Substitutions in a minibinder for a Lysobacter DUF2188 protein

The target is a DUF2188 domain-containing protein from Lysobacter.

Target sequence: MPYRVELREQHNHGHLICSPATSEPHHSLQAAGEAARQDAVEHAKAHRVDVRVQIYAPSGQLALGTQVRHFEVAAARSAARPRLVAVSGGR

Starting binder: NEKYNDNPTDKELEKDIKKLFKEAGIPAWIMLFGGIEKDDDGKKYYRLTIELYDKNKKFLVEKVYKLKTLEAYEKLKDRLINLFIKFVENQ

Folding the sequences together gives this model.
Amino acid sequence: MPYRVELREQHNHGHLICSPATSEPHHSLQAAGEAARQDAVEHAKAHRVDVRVQIYAPSGQLALGTQVRHFEVAAARSAARPRLVAVSGGR
Amino acid sequence: NEKYNDNPTDKELEKDIKKLFKEAGIPAWIMLFGGIEKDDDGKKYYRLTIELYDKNKKFLVEKVYKLKTLEAYEKLKDRLINLFIKFVENQ
């Protein structure tokens, strides 16, 4: 059963990121999660942004949401004072 | 609850996740996200948060982990993602 990956920049009104993970269905949540993590990390590094990861089940139930924060992938720390609370659901 | 736990056991994490799903009922969204915070002494720590939401994006329940290092934060985040994938795929 196919899982679908959505990647969005945390800012910029949830701008969609196009990548291999978002362009193809995945046979399992594990496969979707591995592909999503790889592409999200790459995008967060390259663009110095936080990336919101959303994985949708074929049934629409139990979507997994996470994010890759820029501070997770940056060699130099720039987020000295983040009081960020990520809220799922399209922001 | 300012208690840090940089290396929770798998049993502790599984207990935490089971408690969250028991309290939430049938969640539609599992969100896992983090940030950098300062404690009362001004020391930096990493905050890793699980939040569950219903299909209408209504907040149901949350669990917070406080971690002293980025390595501990990234390790725990990966462990939690893998546990959520396992939980979802076993339903």
């Amino acid at each position: 059963m196919p899982y679908r990956v959505e990647l969005r920049e945390q800012h910029n009104h949830g701008h969609l990121i196009c990548s291999p993970a978002t362009s193809e269905p995945h046979h399992s949540l594990q496969a979707a999660g591995e592909a999503a993590r790889q592409d999200a990390v790459e995008h967060a590094k390259a663009h110095r942004v936080d990336v919101r990861v959303q994985i949708y089940a074929p049934s629409g139930q139990l979507a997994l949401g996470t994010q890759v924060r820029h501070f997770e992938v940056a060699a130099a720390r720039s987020a000295a004072r983040p009081r960020l609370v990520a809220v799922s659901g399209g922001r | 609850n300012e208690k840090y736990n940089d290396n929770p056991t798998d049993k502790e994490l599984e207990k935490d996740i089971k408690k969250l799903f028991k309290e939430a009922g049938i969640p539609a969204w599992i969100m896992l996200f983090g940030g950098i915070e300062k404690d009362d002494d001004g020391k930096k720590y990493y905050r890793l948060t699980i939040e569950l939401y219903d299909k209408n994006k209504k907040f149901l329940v949350e669990k917070v982990y406080k971690l002293k290092t980025l390595e501990a934060y990234e390790k725990l985040k990966d462990r939690l993602i893998n546990l959520f994938i396992k939980f979802v795929e076993n339903q």

Every structure and effect on binding below is a computational prediction, and none has been measured.

1. Binder L32 forms backbone hydrogen bonds with target G65, T66 and Q67. Relative to the parent (the best design so far, here the starting binder), would L32F be expected to raise or lower binding? Lower it, most likely. The mutant cannot be placed reliably on the target; perhaps a ring fits this strand less well than leucine does.

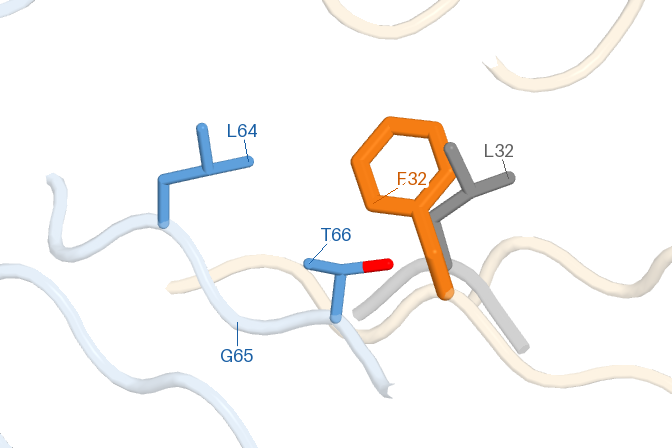
L32F overlaid on the parent's pose, with the old side chain gray, the new one orange and target L64, G65 and T66 blue. Dashes in these pictures mark polar contacts in a single prediction; the text follows the consensus of the predictions, so the two can differ.

2. Binder I85, in the second helix, rests against target L29 and Q30. With I85H, would the complex be more or less stable? Much less stable, by prediction. No dependable arrangement emerges, possibly because polar histidine is a poor partner for the target's leucine.

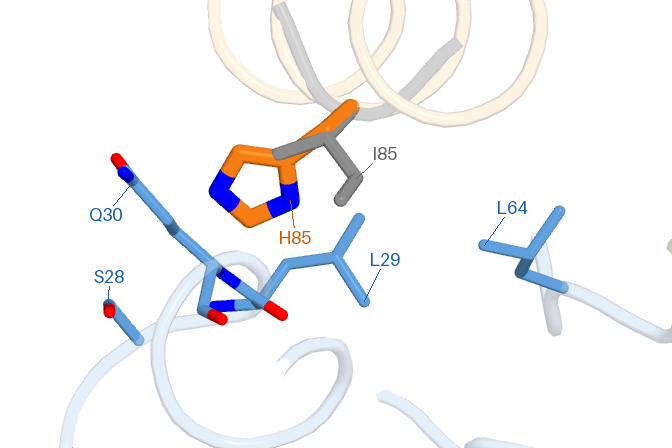
I85H overlaid on the parent's pose, with target L29 and Q30.

3. Binder I36, in the first strand, touches target F71. Should I36E go into an affinity-maturation round? No; predicted binding falls sharply. The binder's position becomes uncertain, plausibly because a charge replaces a greasy contact with the ring.

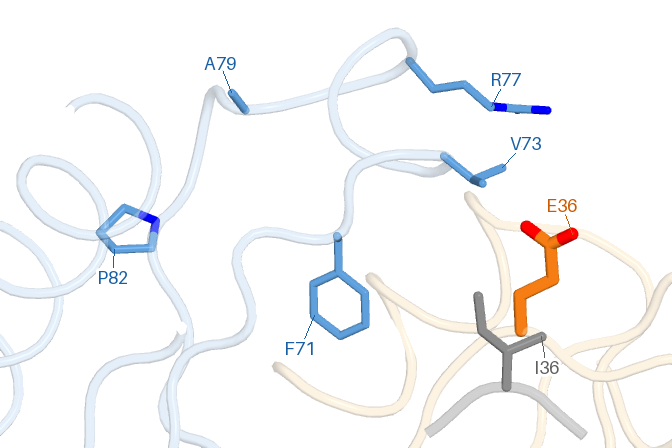
I36E with target F71 and V73.

4. Binder E89 touches target L29 and hydrogen-bonds to the backbone of L29 and Q30. Would E89D be expected to raise or lower binding? Lower it. The binder shifts, and D89 merely grazes target Y3. Aspartate keeps the charge but may be too short to reach that backbone.

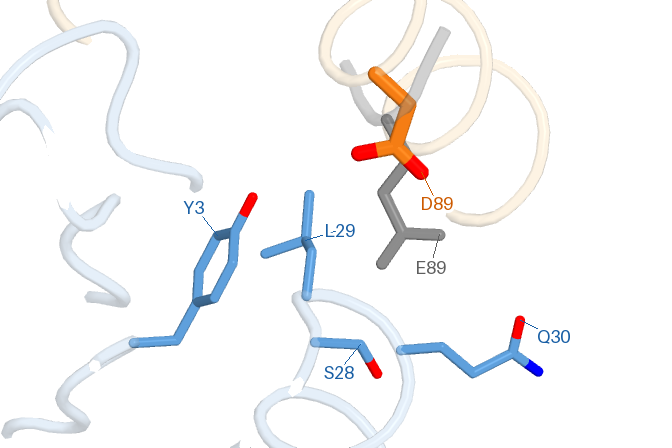
E89D with target Y3, L29 and Q30.

5. Binder G34 makes a backbone hydrogen bond to target R69. Would G34E leave the complex more or less stable? Far less stable in the model, with no convincing binding mode. This strand position may have no room for a side chain.

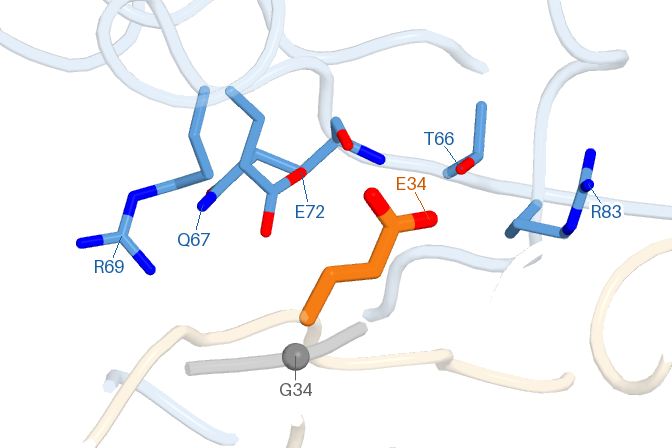
G34E with target Q67, R69 and E72.

6. Binder E89 still holds the backbone of target L29 and Q30. Does E89V belong in the next round? No; it is predicted to undermine binding badly. No reliable complex forms. Valine's side chain cannot hydrogen-bond, so together with E89D this suggests that both reach and polarity matter.

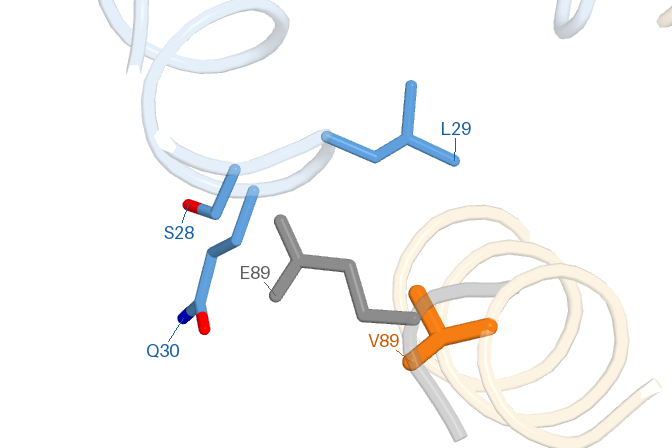
E89V with target S28, L29 and Q30.

7. Binder L70 leans on target F71 from the second helix. Would L70Y raise or lower predicted binding? Lower it, most likely. The docking is uncertain, and tyrosine may be too bulky or polar for the cluster around that ring.

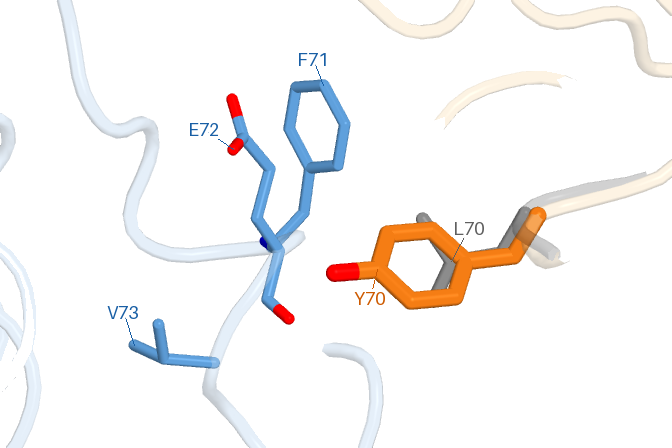
L70Y overlaid on the parent's pose, with target F71, E72 and V73.

8. Binder I36 also lies against target F71. If I36Y went in, would the complex be more or less stable? Much less stable, as computed, and without a trustworthy placement. Considered alongside I36E, this suggests a site suited to a moderately sized aliphatic residue.

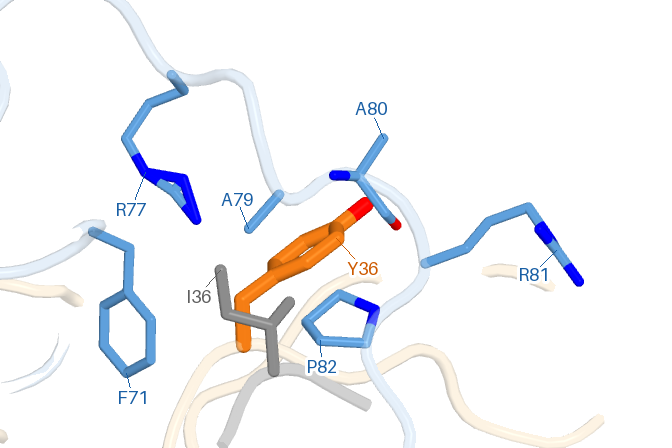
I36Y overlaid on the parent's pose, with target F71, R77 and P82.

9. Binder V88 contacts target L29 near the end of the second helix. Should V88K be carried forward? No; modelled binding drops steeply. The mutant finds no clear seat, perhaps because lysine brings a long, charged chain to a hydrophobic patch.

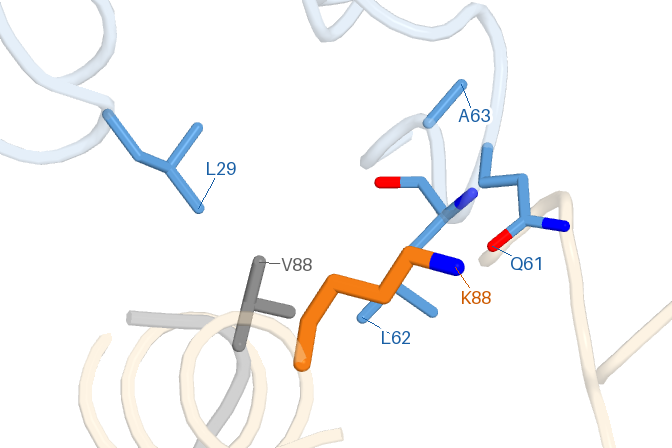
V88K overlaid on the parent's pose, with target L29, L62 and A63.

10. Binder I81, in the same helix, only brushes target R37, L64 and T66. Would I81F be expected to raise or lower binding? Raise it, most likely, and this mutant becomes the parent. F81 settles against target L64 and T66, while the binder shifts and its L32 loses the backbone bond to target Q67. The larger ring probably fills space that isoleucine leaves empty.

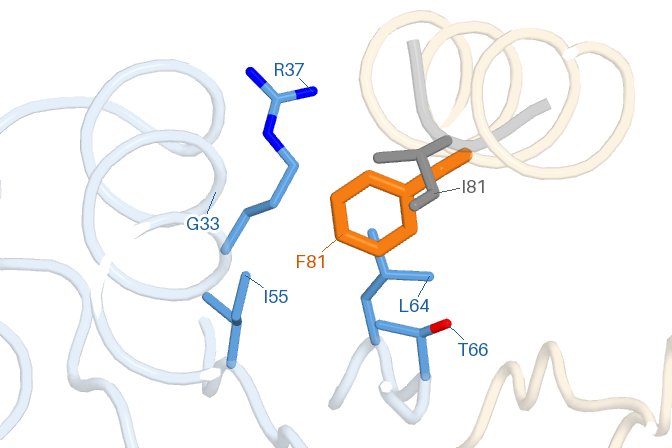
I81F with target G33, R37, L64 and T66.

11. In this parent, binder E74 forms a salt bridge with target R77. Would E74L make the complex more or less stable? More stable, by prediction, so it is kept. L74 lies against target E72, while binder V88 loses contact with target L62. Trading an acid near target E72 for nonpolar packing may outweigh the lost salt bridge.

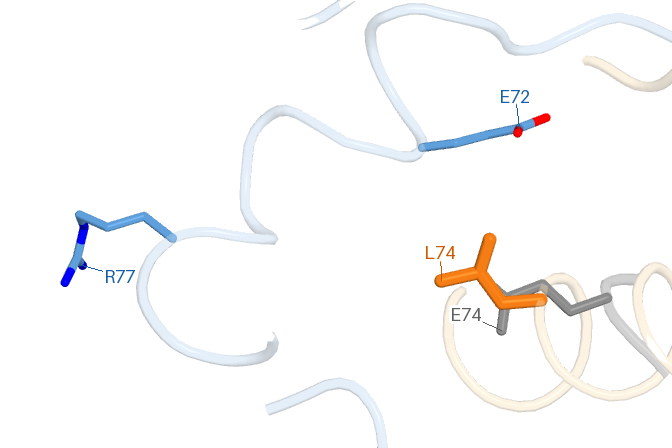
E74L with target E72 and R77.

12. Binder L32 again has backbone bonds to target G65, T66 and Q67. Should L32M go into the next round? No; it is predicted to weaken binding. Those bonds persist and binder M31 gains contact with target T66, so the contacts do not explain the decline.

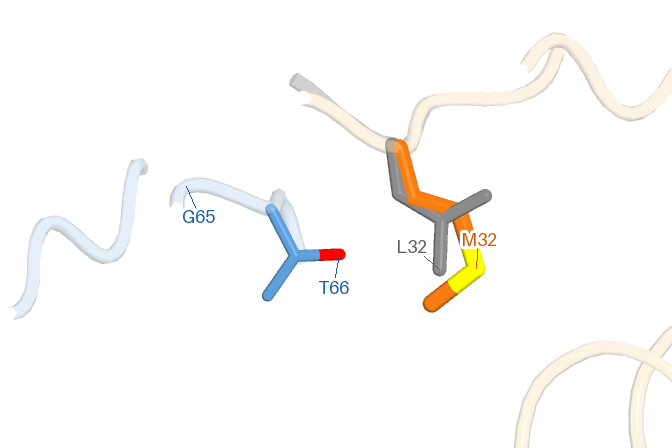
L32M with target G65 and T66.

13. Binder I30 touches target L64 and pairs its backbone with target G65. Would I30P be expected to raise or lower binding? Raise it, and proline joins the parent. Both interactions survive, while binder W29, K57 and V88 gain contacts with target Q61, Y56 and A63, respectively. Proline can still accept a hydrogen bond through its carbonyl, and its rigidity may steady this part of the strand.

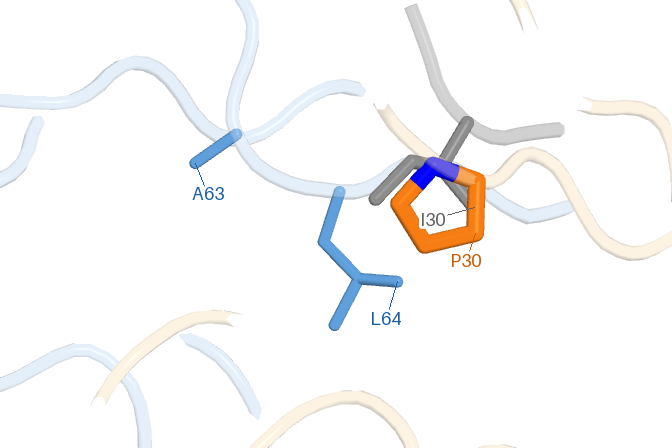
I30P with target A63 and L64.

14. Binder K57, in a loop, now hydrogen-bonds to target Y56. With K57N, would the complex be more or less stable? More stable in the model, making this the new parent. N57 only skims target L62. Binder W29 trades target Q61 for L64 and binder M31 gains target T66, while binder F81 and V88 lose target R37 and A63. Any benefit may be indirect, through packing along the strand.

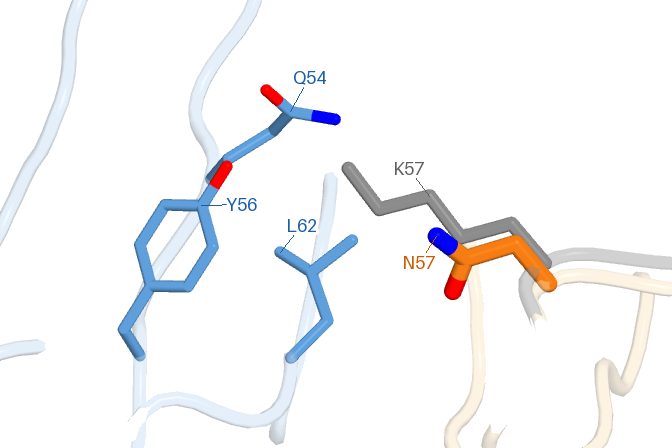
K57N with target Q54, Y56 and L62.

15. Binder F81 nestles against target G33, L64 and T66. Is F81N worth carrying forward? No; predicted binding suffers greatly. N81 hardly reaches target L64 and T66, and binder E89 loses its bonds to the backbone of target L29 and Q30. A small polar residue probably leaves the space unfilled.

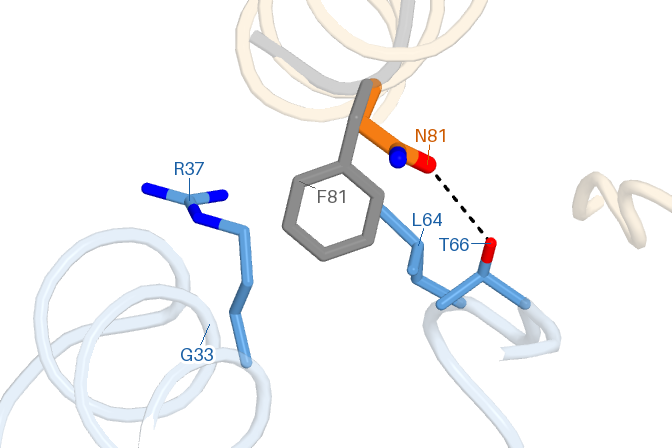
F81N with target G33, L64 and T66.

16. Binder G34 retains its backbone bond to target R69. In the current parent, would G34E be expected to raise or lower binding? Lower it greatly, as before. That bond disappears, E34 sits near the likewise negative target E72, and neighboring strand contacts rearrange. Repulsion may add to the cost of losing glycine's small size and flexibility.

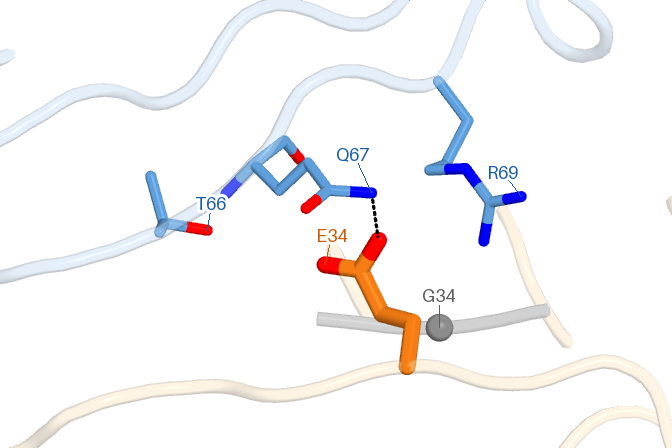
G34E with target T66, Q67 and R69.

17. Binder K77 lies along target E72, forms a salt bridge with it and hydrogen-bonds to the backbone of target Q67. Would K77F make the complex more or less stable? Far less stable, as computed. F77 makes only glancing contacts, the binder shifts, and its F33 leaves target Q67. The likely cause is that a phenyl ring replaces neither polar interaction.

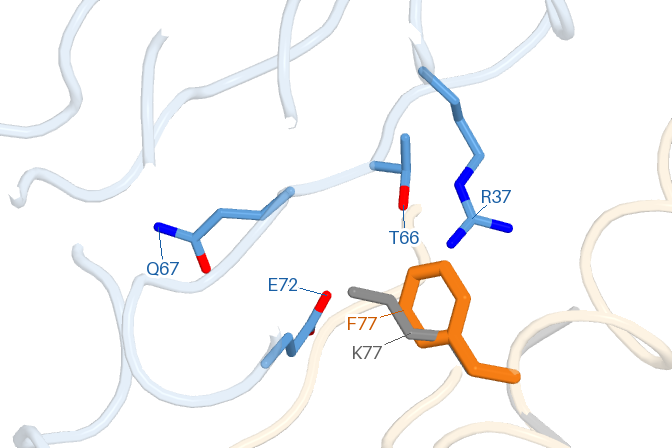
K77F with target T66, Q67 and E72, the parent overlaid on the mutant's pose.

18. Binder Y46 reaches target F71 from the second strand. Should Y46A go into the next round? It is optional; predicted binding is about the same, and the parent keeps tyrosine. A46 makes no lasting target contact, binder F81 gains target R37, and binder E89 loses its bond to target Q30. Other binder residues may cover the target's ring well enough.

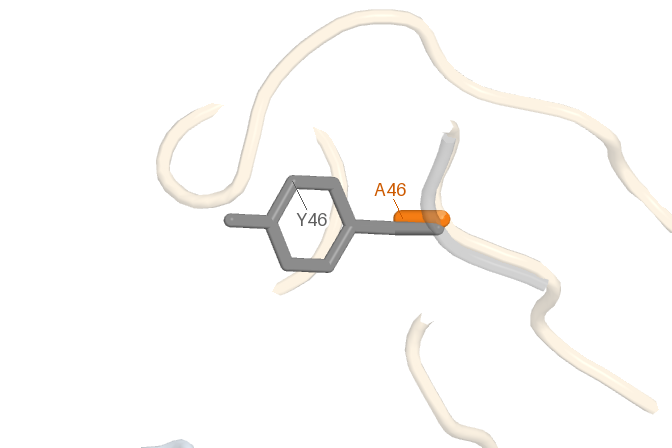
Y46A with the parent overlaid on the mutant's pose and no target residue near enough to draw.

19. Binder I36 remains against target F71. Would I36L be expected to raise or lower binding? Neither; it would likely leave binding unchanged, and the parent stays. L36 touches the same ring, suggesting that leucine supplies the size and greasiness that glutamate and tyrosine do not match.

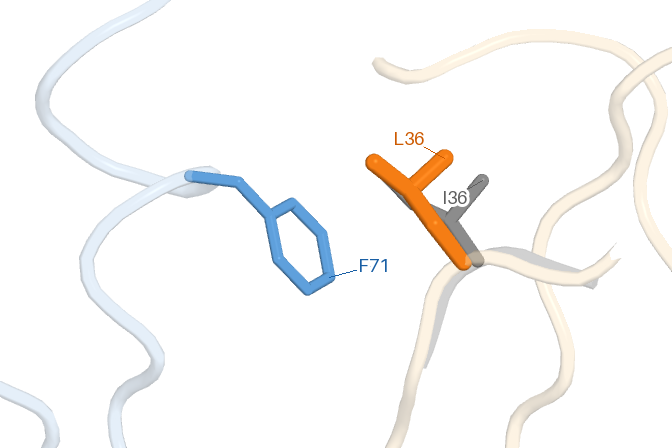
I36L with target F71.

The best design carries I30P, K57N, E74L and I81F. It has a confidently modelled interface and is predicted to bind far better than the start.

Final binder: NEKYNDNPTDKELEKDIKKLFKEAGIPAWPMLFGGIEKDDDGKKYYRLTIELYDKNNKFLVEKVYKLKTLEAYLKLKDRLFNLFIKFVENQ

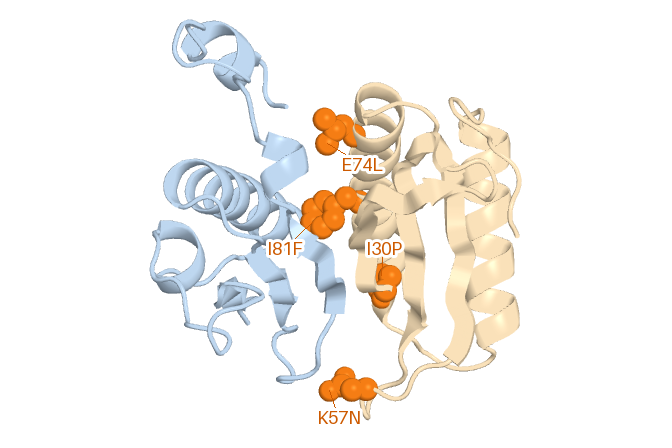
The final complex, with the target pale blue, the binder pale orange and side chains that differ from the start as orange spheres.

The predictions favor a binder strand that pairs its backbone with target G65 and Q67, with proline at binder position 30, leucine at 32 and glycine at 34. Around target F71, they favor isoleucine or leucine at binder position 36 and leucine at 70, while the ring at 46 appears dispensable. In the binder's loop, asparagine is preferred to lysine at 57.

Along the binder's second helix, they favor leucine at 74 and lysine at 77 beside target E72, phenylalanine at 81 against target L64 and T66, and aliphatic residues at 85 and 88 against target L29. Glutamate at binder position 89 reaches the backbone of target L29 and Q30. The predictions argue against polar or charged replacements at binder positions 36, 81, 85 and 88, aromatic rings at 32, 36 and 70, and giving up the polar interactions of binder K77 and E89.